The target is bacterial 2,3-diphosphoglycerate-dependent phosphoglycerate mutase.

Target sequence: MRHGRTDWNDQKRLQGQTDIPLNDTGREMAAEAGKRYADVPFDVCWCSPLVRAKETAELLLSGRDVPIHFDDRLKEVAFGEYEGIANSFQIPNCPVNEFFFHPEEYTTAVPGGENVNELLARTGSFYREVIVPLIEEGKNVLIVGHGAMNMSMICNVWELPTKDFWKTGIENCKLIRLL

Starting minibinder sequence: MITFSEAADDLRDIIEDIHNGKFQPELYSEMADEMLEYFKENDPAAYRILAQVKEIDIYDEKAWKRIIADVVHEIFN

Folding the sequences together gives this model.
């Protein structure tokens, strides 16, 4: 599940690993998702340590006995020096836009950032080391994270080529079943 | 119906046209009709933003640039 809305979502700013909290709308979205998915069985939650994901998981699972674990491999893609930039899609030749339009070509990271292959590698590592053992035990696992991170997880689980990275789309507080 | 990848490519093409000094609003209106059909089923928030192009003067280049960039931001951020 992708985290709820933040002020940087509303301001059209790239967030990456900058620790922006949920706004009031984002907290309402997370609480409403908790009602919507109340009957979905979860044995465990693995969550990004970024506060917007953590708050989403806490609100989503409020009143439920579901343990929440954190792993740095579930953080959003790092955009480095481009974090906080507004309206990147209005900027001609902004290098991070290549990740969104041609993810298979985003093989050189911006300064302080990550490329698509680095993201796929760390979420692939998390999938094999944490998720696969839990699925083999018959556990229902909830993942709470971010737009690009969740798409990279889907690519690893469904073995999608990188050109299809964005195929599923990234709606806030929407539950997507992988397995 | 078009795919998400085809919608994203259409949005990029419109933005790049405008940045390069090309402006083809009749073509963009046809592309928007296909994208609106996709987003109505798959992304209601993006649908509401893109639907604004039905309410503007189609020759308003600044409005097209803003609306299309806002749709791209919505579907990716």

All structures and outcomes here are computed predictions, with nothing measured in a lab.

What does Lys65Tyr do in the binder's helix 4, where the lysine only grazes target Gln90?

Prediction: Predicted affinity stays about the same, and the starting design is retained. Tyr65 rests against Gln90 and hydrogen-bonds to its backbone, but these added contacts bring no clear benefit.

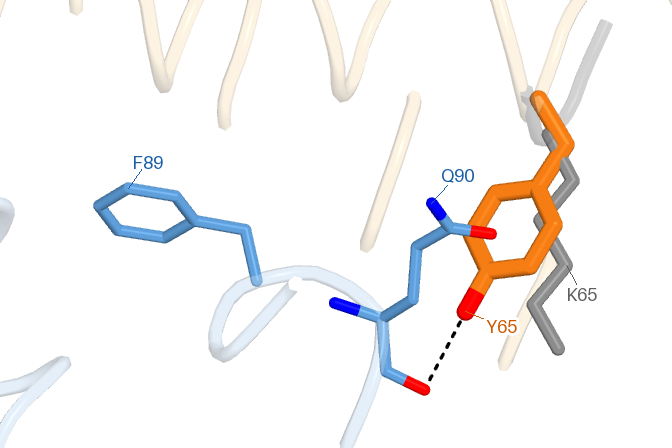
Lys65Tyr near target Phe89 and Gln90, with the old side chain in gray, the new one in orange and target residues in blue. Only one of the repeated predictions is pictured each time, with dashes for its possible hydrogen bonds; the discussion ignores those that don't recur across predictions.

Binder Ile75, also in helix 4, makes marginal contact with target Ile170. How does Ile75Val fare?

Prediction: There is little change in predicted affinity, so Ile75 stays. Valine brushes Ile170 just as lightly, suggesting that the missing methyl group contributes little.

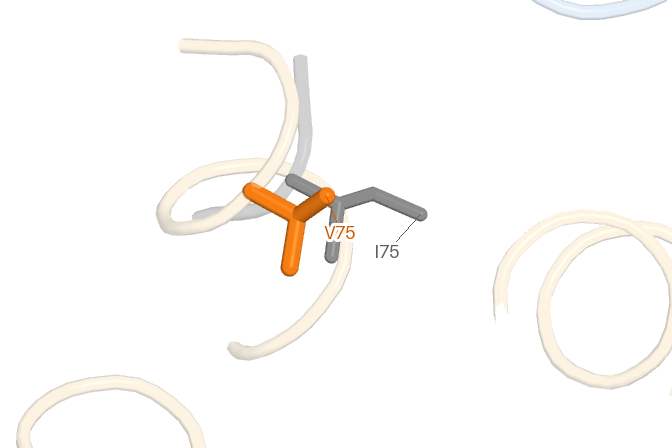
Ile75Val, with no target residue near enough to be drawn.

Phe76 in binder helix 4 nestles among target Phe89, Phe100, Phe101 and Trp166. What follows from Phe76Gln?

Prediction: Predicted affinity decreases sharply. The variant cannot be placed reliably on the target, so its contacts are unknown. A polar amide is probably a poor substitute for a ring in this aromatic cluster.

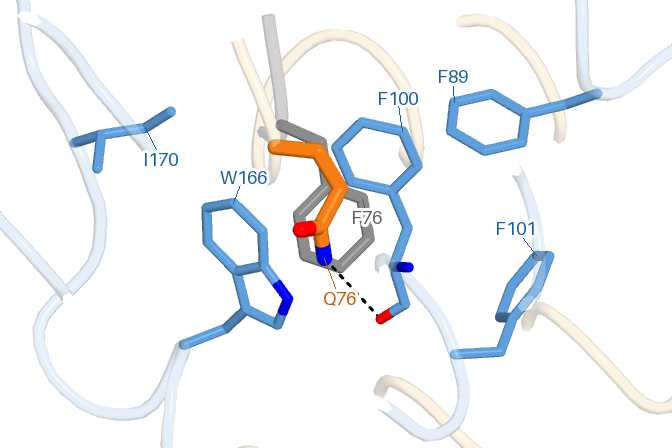
Phe76Gln amid target Phe89, Phe100, Phe101, Trp166 and Ile170.

What if Phe76Arg replaces that same ring with a long, positively charged side chain?

Prediction: Predicted affinity decreases, though less steeply, and Phe76 is kept. Again the bound arrangement is uncertain. The hydrophobic patch likely suits a charge poorly, but there are no contacts to explain why arginine costs less than glutamine.

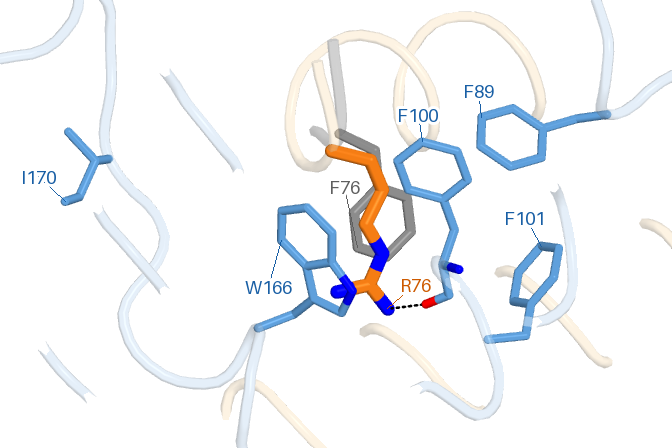
Phe76Arg with target Phe89, Phe100, Phe101, Trp166 and Ile170.

Binder Lys65 still only skims target Gln90. What is the effect of Lys65Leu?

Prediction: Predicted affinity increases greatly, making this the best design so far. Leu65 settles against Gln90, while binder Ala69 loses touch with it. Binder Phe4 gains contact with target Lys167 and Thr168, and binder Glu16 with target Phe101. Since tyrosine also reaches Gln90 without helping, leucine's particular size and nonpolar shape may be what counts.

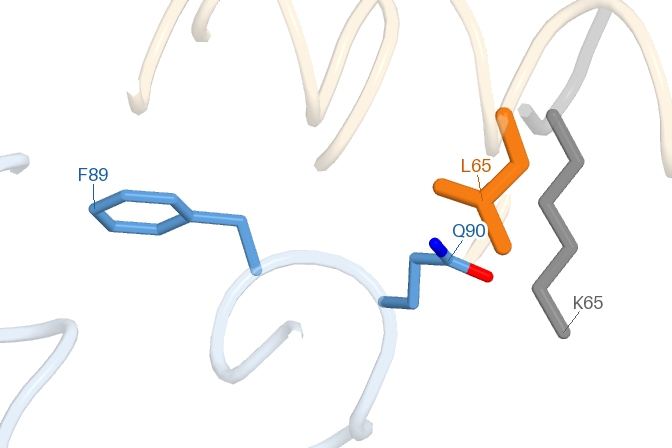
Lys65Leu beside target Phe89 and Gln90.

In binder helix 1, Ile15 leans on target Phe101. How does the Leu65 design respond to Ile15Phe?

Prediction: A large decrease in predicted affinity leaves Ile15 in place. The new ring touches both Phe89 and Phe101 of the target. However, binder Arg12 and His19 lose hydrogen bonds to the target backbone at Phe100 and Phe89, respectively, and binder Glu16 parts from Phe101. The extra bulk may push these neighbors out of position.

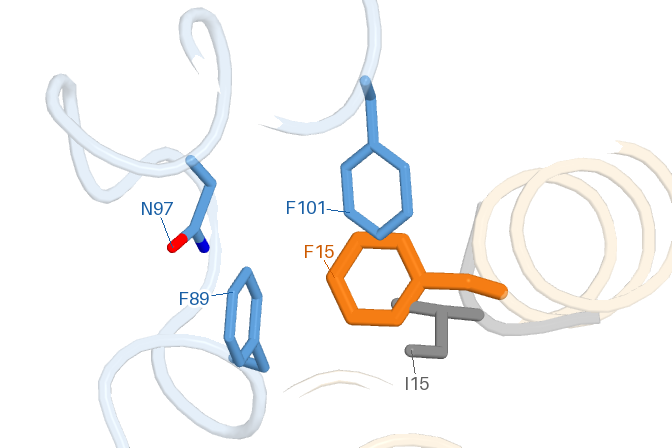
Ile15Phe near target Phe89, Asn97 and Phe101.

In the best design so far, binder Phe76 lies against target Phe100 and Trp166. What happens with Phe76Ile?

Prediction: The mutation decreases predicted affinity and is dropped. Isoleucine keeps both partners and adds target Phe89, so the contacts alone do not explain the loss. Together with the glutamine and arginine variants, this suggests a preference for a broad aromatic ring, beyond simple hydrophobicity.

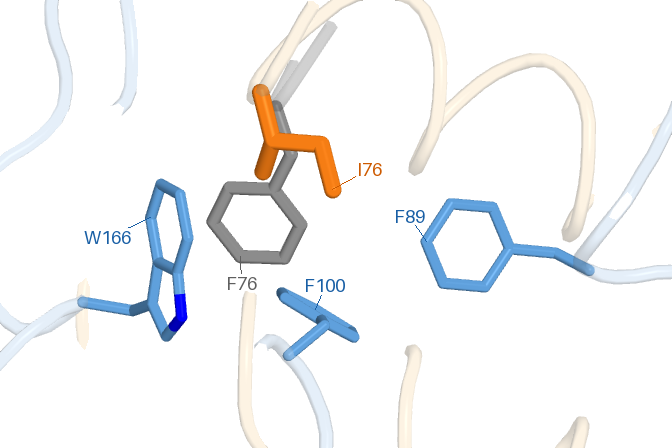
Phe76Ile among target Phe89, Phe100 and Trp166.

Arg66 in binder helix 4 just reaches target Gln90. Does Arg66Lys, which preserves the charge, make a difference?

Prediction: Predicted affinity holds roughly steady, and Arg66 remains. Lysine makes fuller contact with Gln90, but the two flexible, positive side chains seem interchangeable here.

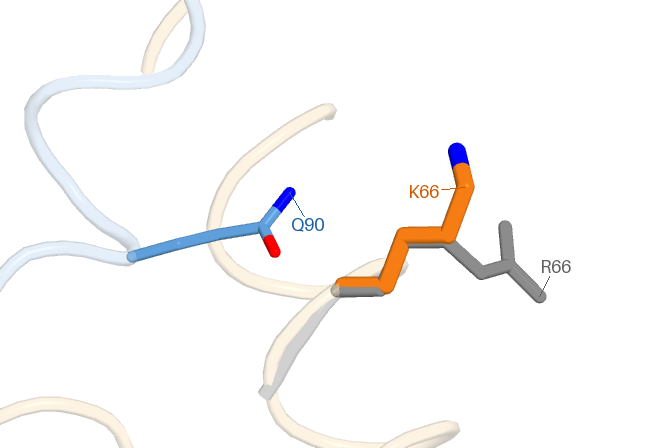
Arg66Lys next to target Gln90.

Phe4 in binder helix 1 lies along target Lys167, Thr168 and Gly169. What comes of Phe4Ala?

Prediction: Predicted affinity decreases, so the phenylalanine stays. Alanine retains only a faint contact with Lys167, and binder Arg12 loses its hydrogen bond to the backbone of target Phe100. A methyl group is probably too small to support this end of the helix against the target.

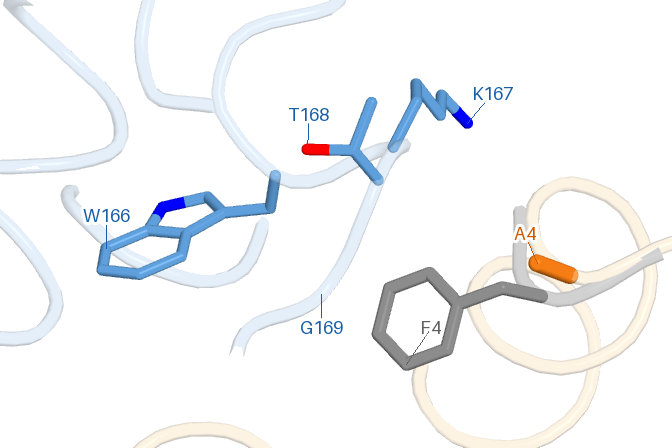
Phe4Ala with target Trp166, Lys167, Thr168 and Gly169.

One turn along helix 1, binder Ala8 has no consistent contact with the target. What does Ala8Tyr do?

Prediction: With an increase in predicted affinity, Tyr8 joins Leu65 in the best design so far. It lies against target Trp166 and Lys167 and hydrogen-bonds to the target backbone at Phe100 and Phe101. Binder Asp9 also gains a salt bridge to Lys167. Tyrosine appears to fill unused space and anchor its hydroxyl there, outweighing the cost as binder Arg12 loses its bond to Phe100 and comes near the like-charged Lys167.

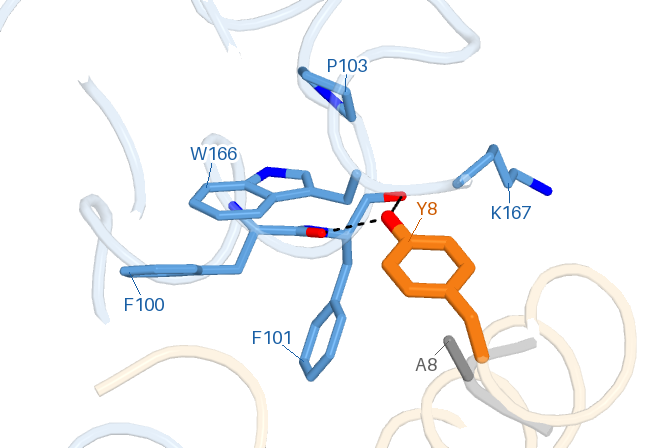
Ala8Tyr near target Phe100, Phe101, Pro103, Trp166 and Lys167.

Asn77, in the binder's C-terminal tail, hydrogen-bonds through its backbone to target Asn9. How does Asn77Ala compare?

Prediction: Predicted affinity increases, and Ala77 is carried forward with Tyr8 and Leu65. Its backbone now bonds to target Arg2, and the residue tucks against target Phe89 and Phe100. Binder Asp43 also comes into contact with target Glu171. A small nonpolar side chain plausibly suits the edge of the aromatic patch better than an amide does.

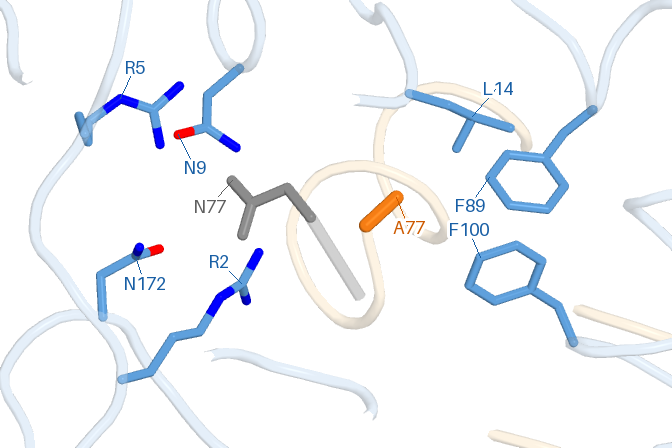
Asn77Ala with nearby target residues, including Arg2, Asn9, Phe89 and Phe100.

Ser5 in binder helix 1 now touches target Lys167. What happens when Ser5Ala removes its hydroxyl?

Prediction: The variant is about level in predicted affinity, and Ser5 is retained. Alanine keeps the Lys167 contact, so the hydroxyl seems dispensable.

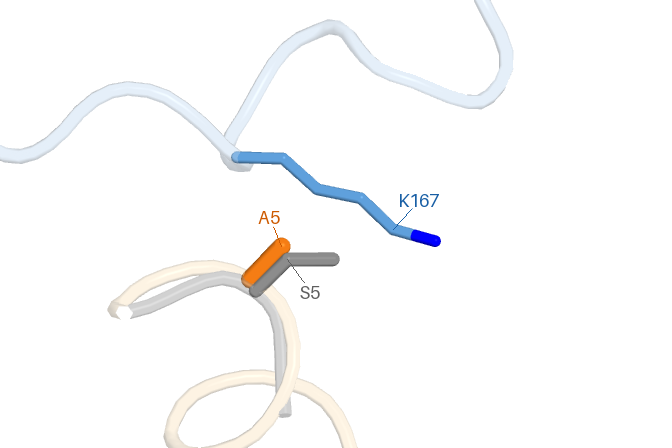
Ser5Ala beside target Lys167.

Binder Ile15 continues to rest on target Phe101. What is the result of Ile15Arg?

Prediction: Predicted affinity decreases steeply, and the mutation is set aside. Arg15 still touches Phe101 and forms a salt bridge with target Glu98. Yet binder Tyr8 loses its hydrogen bond to the Phe101 backbone, and binder His19 loses its links to target Phe89 and Pro92. As with phenylalanine here, a larger side chain seems to gain contacts at its neighbors' expense.

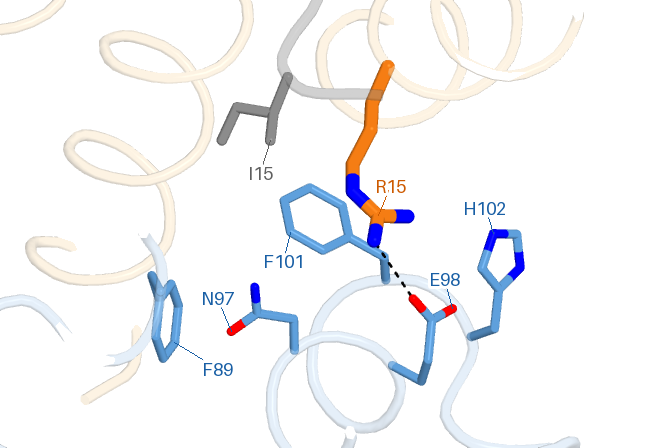
Ile15Arg near target Phe89, Asn97, Glu98, Phe101 and His102.

Binder Leu65 sits against target Gln90. How does Leu65Val affect the design?

Prediction: Valine decreases predicted affinity, so Leu65 stays. Val65 still meets Gln90, but binder His19 loses its bond to the backbone of target Phe89, and binder Ala77 separates from target Phe89 and Phe100. New hydrogen bonds elsewhere do not appear to compensate. Shorter than leucine and less favorable in a helix, valine may alter how the binder sits.

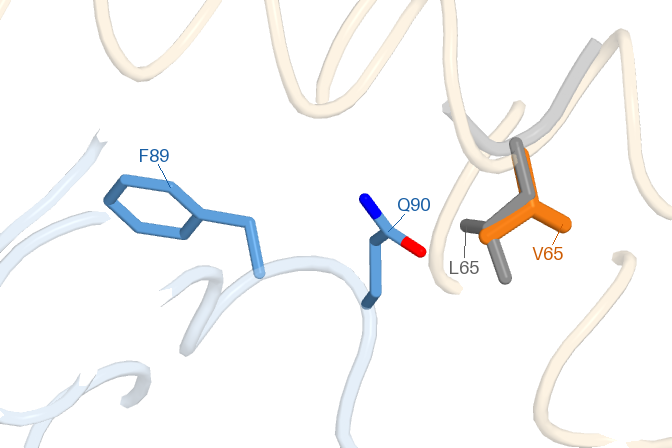
Leu65Val alongside target Phe89 and Gln90.

Arg12 in binder helix 1 lies against target Phe101. What does Arg12Trp bring?

Prediction: The decrease in predicted affinity is large, and Arg12 is kept. Tryptophan contacts target Phe89, Phe100 and Phe101. Meanwhile, binder Ile15 loses contact with Phe101, binder Tyr8 loses its bond to that residue's backbone, and binder Glu16 no longer hydrogen-bonds to target His102. The bulky indole probably crowds a surface that is already well occupied.

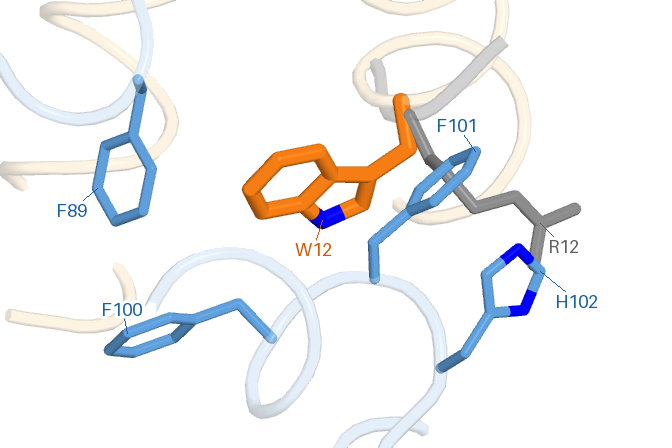
Arg12Trp with target Phe89, Phe100, Phe101 and His102.

The best design overall combines Ala8Tyr, Lys65Leu and Asn77Ala. Its interface is modelled with confidence, and its predicted affinity is far above that of the starting design.

Final sequence: MITFSEAYDDLRDIIEDIHNGKFQPELYSEMADEMLEYFKENDPAAYRILAQVKEIDIYDEKAWLRIIADVVHEIFA

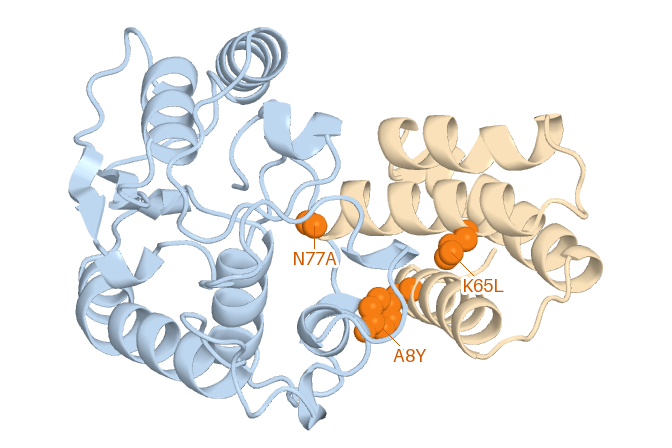
The whole final complex, with the target in pale blue, the binder in pale orange and the side chains changed by Ala8Tyr, Lys65Leu and Asn77Ala as orange spheres.

The predictions favor a binder whose helices 1 and 4 cover the target's aromatic patch of Phe89, Phe100, Phe101 and Trp166. On the binder, they favor phenylalanine at position 76, a small nonpolar alanine at 77, and a tyrosine at 8 that combines ring contacts with hydrogen bonds to the target backbone. Around the patch, the preferred residues are phenylalanine at binder position 4, along target Lys167 to Gly169, and leucine at binder position 65, against target Gln90. Binder positions 5, 66 and 75 tolerate the conservative mutations tried.

The changes to avoid, by these predictions, are removing the binder's rings at 4 and 76, shortening Leu65 to valine, and enlarging Arg12 or Ile15 beside target Phe101. Larger residues at 12 and 15 make new contacts of their own, but neighboring hydrogen bonds are lost and predicted affinity decreases sharply.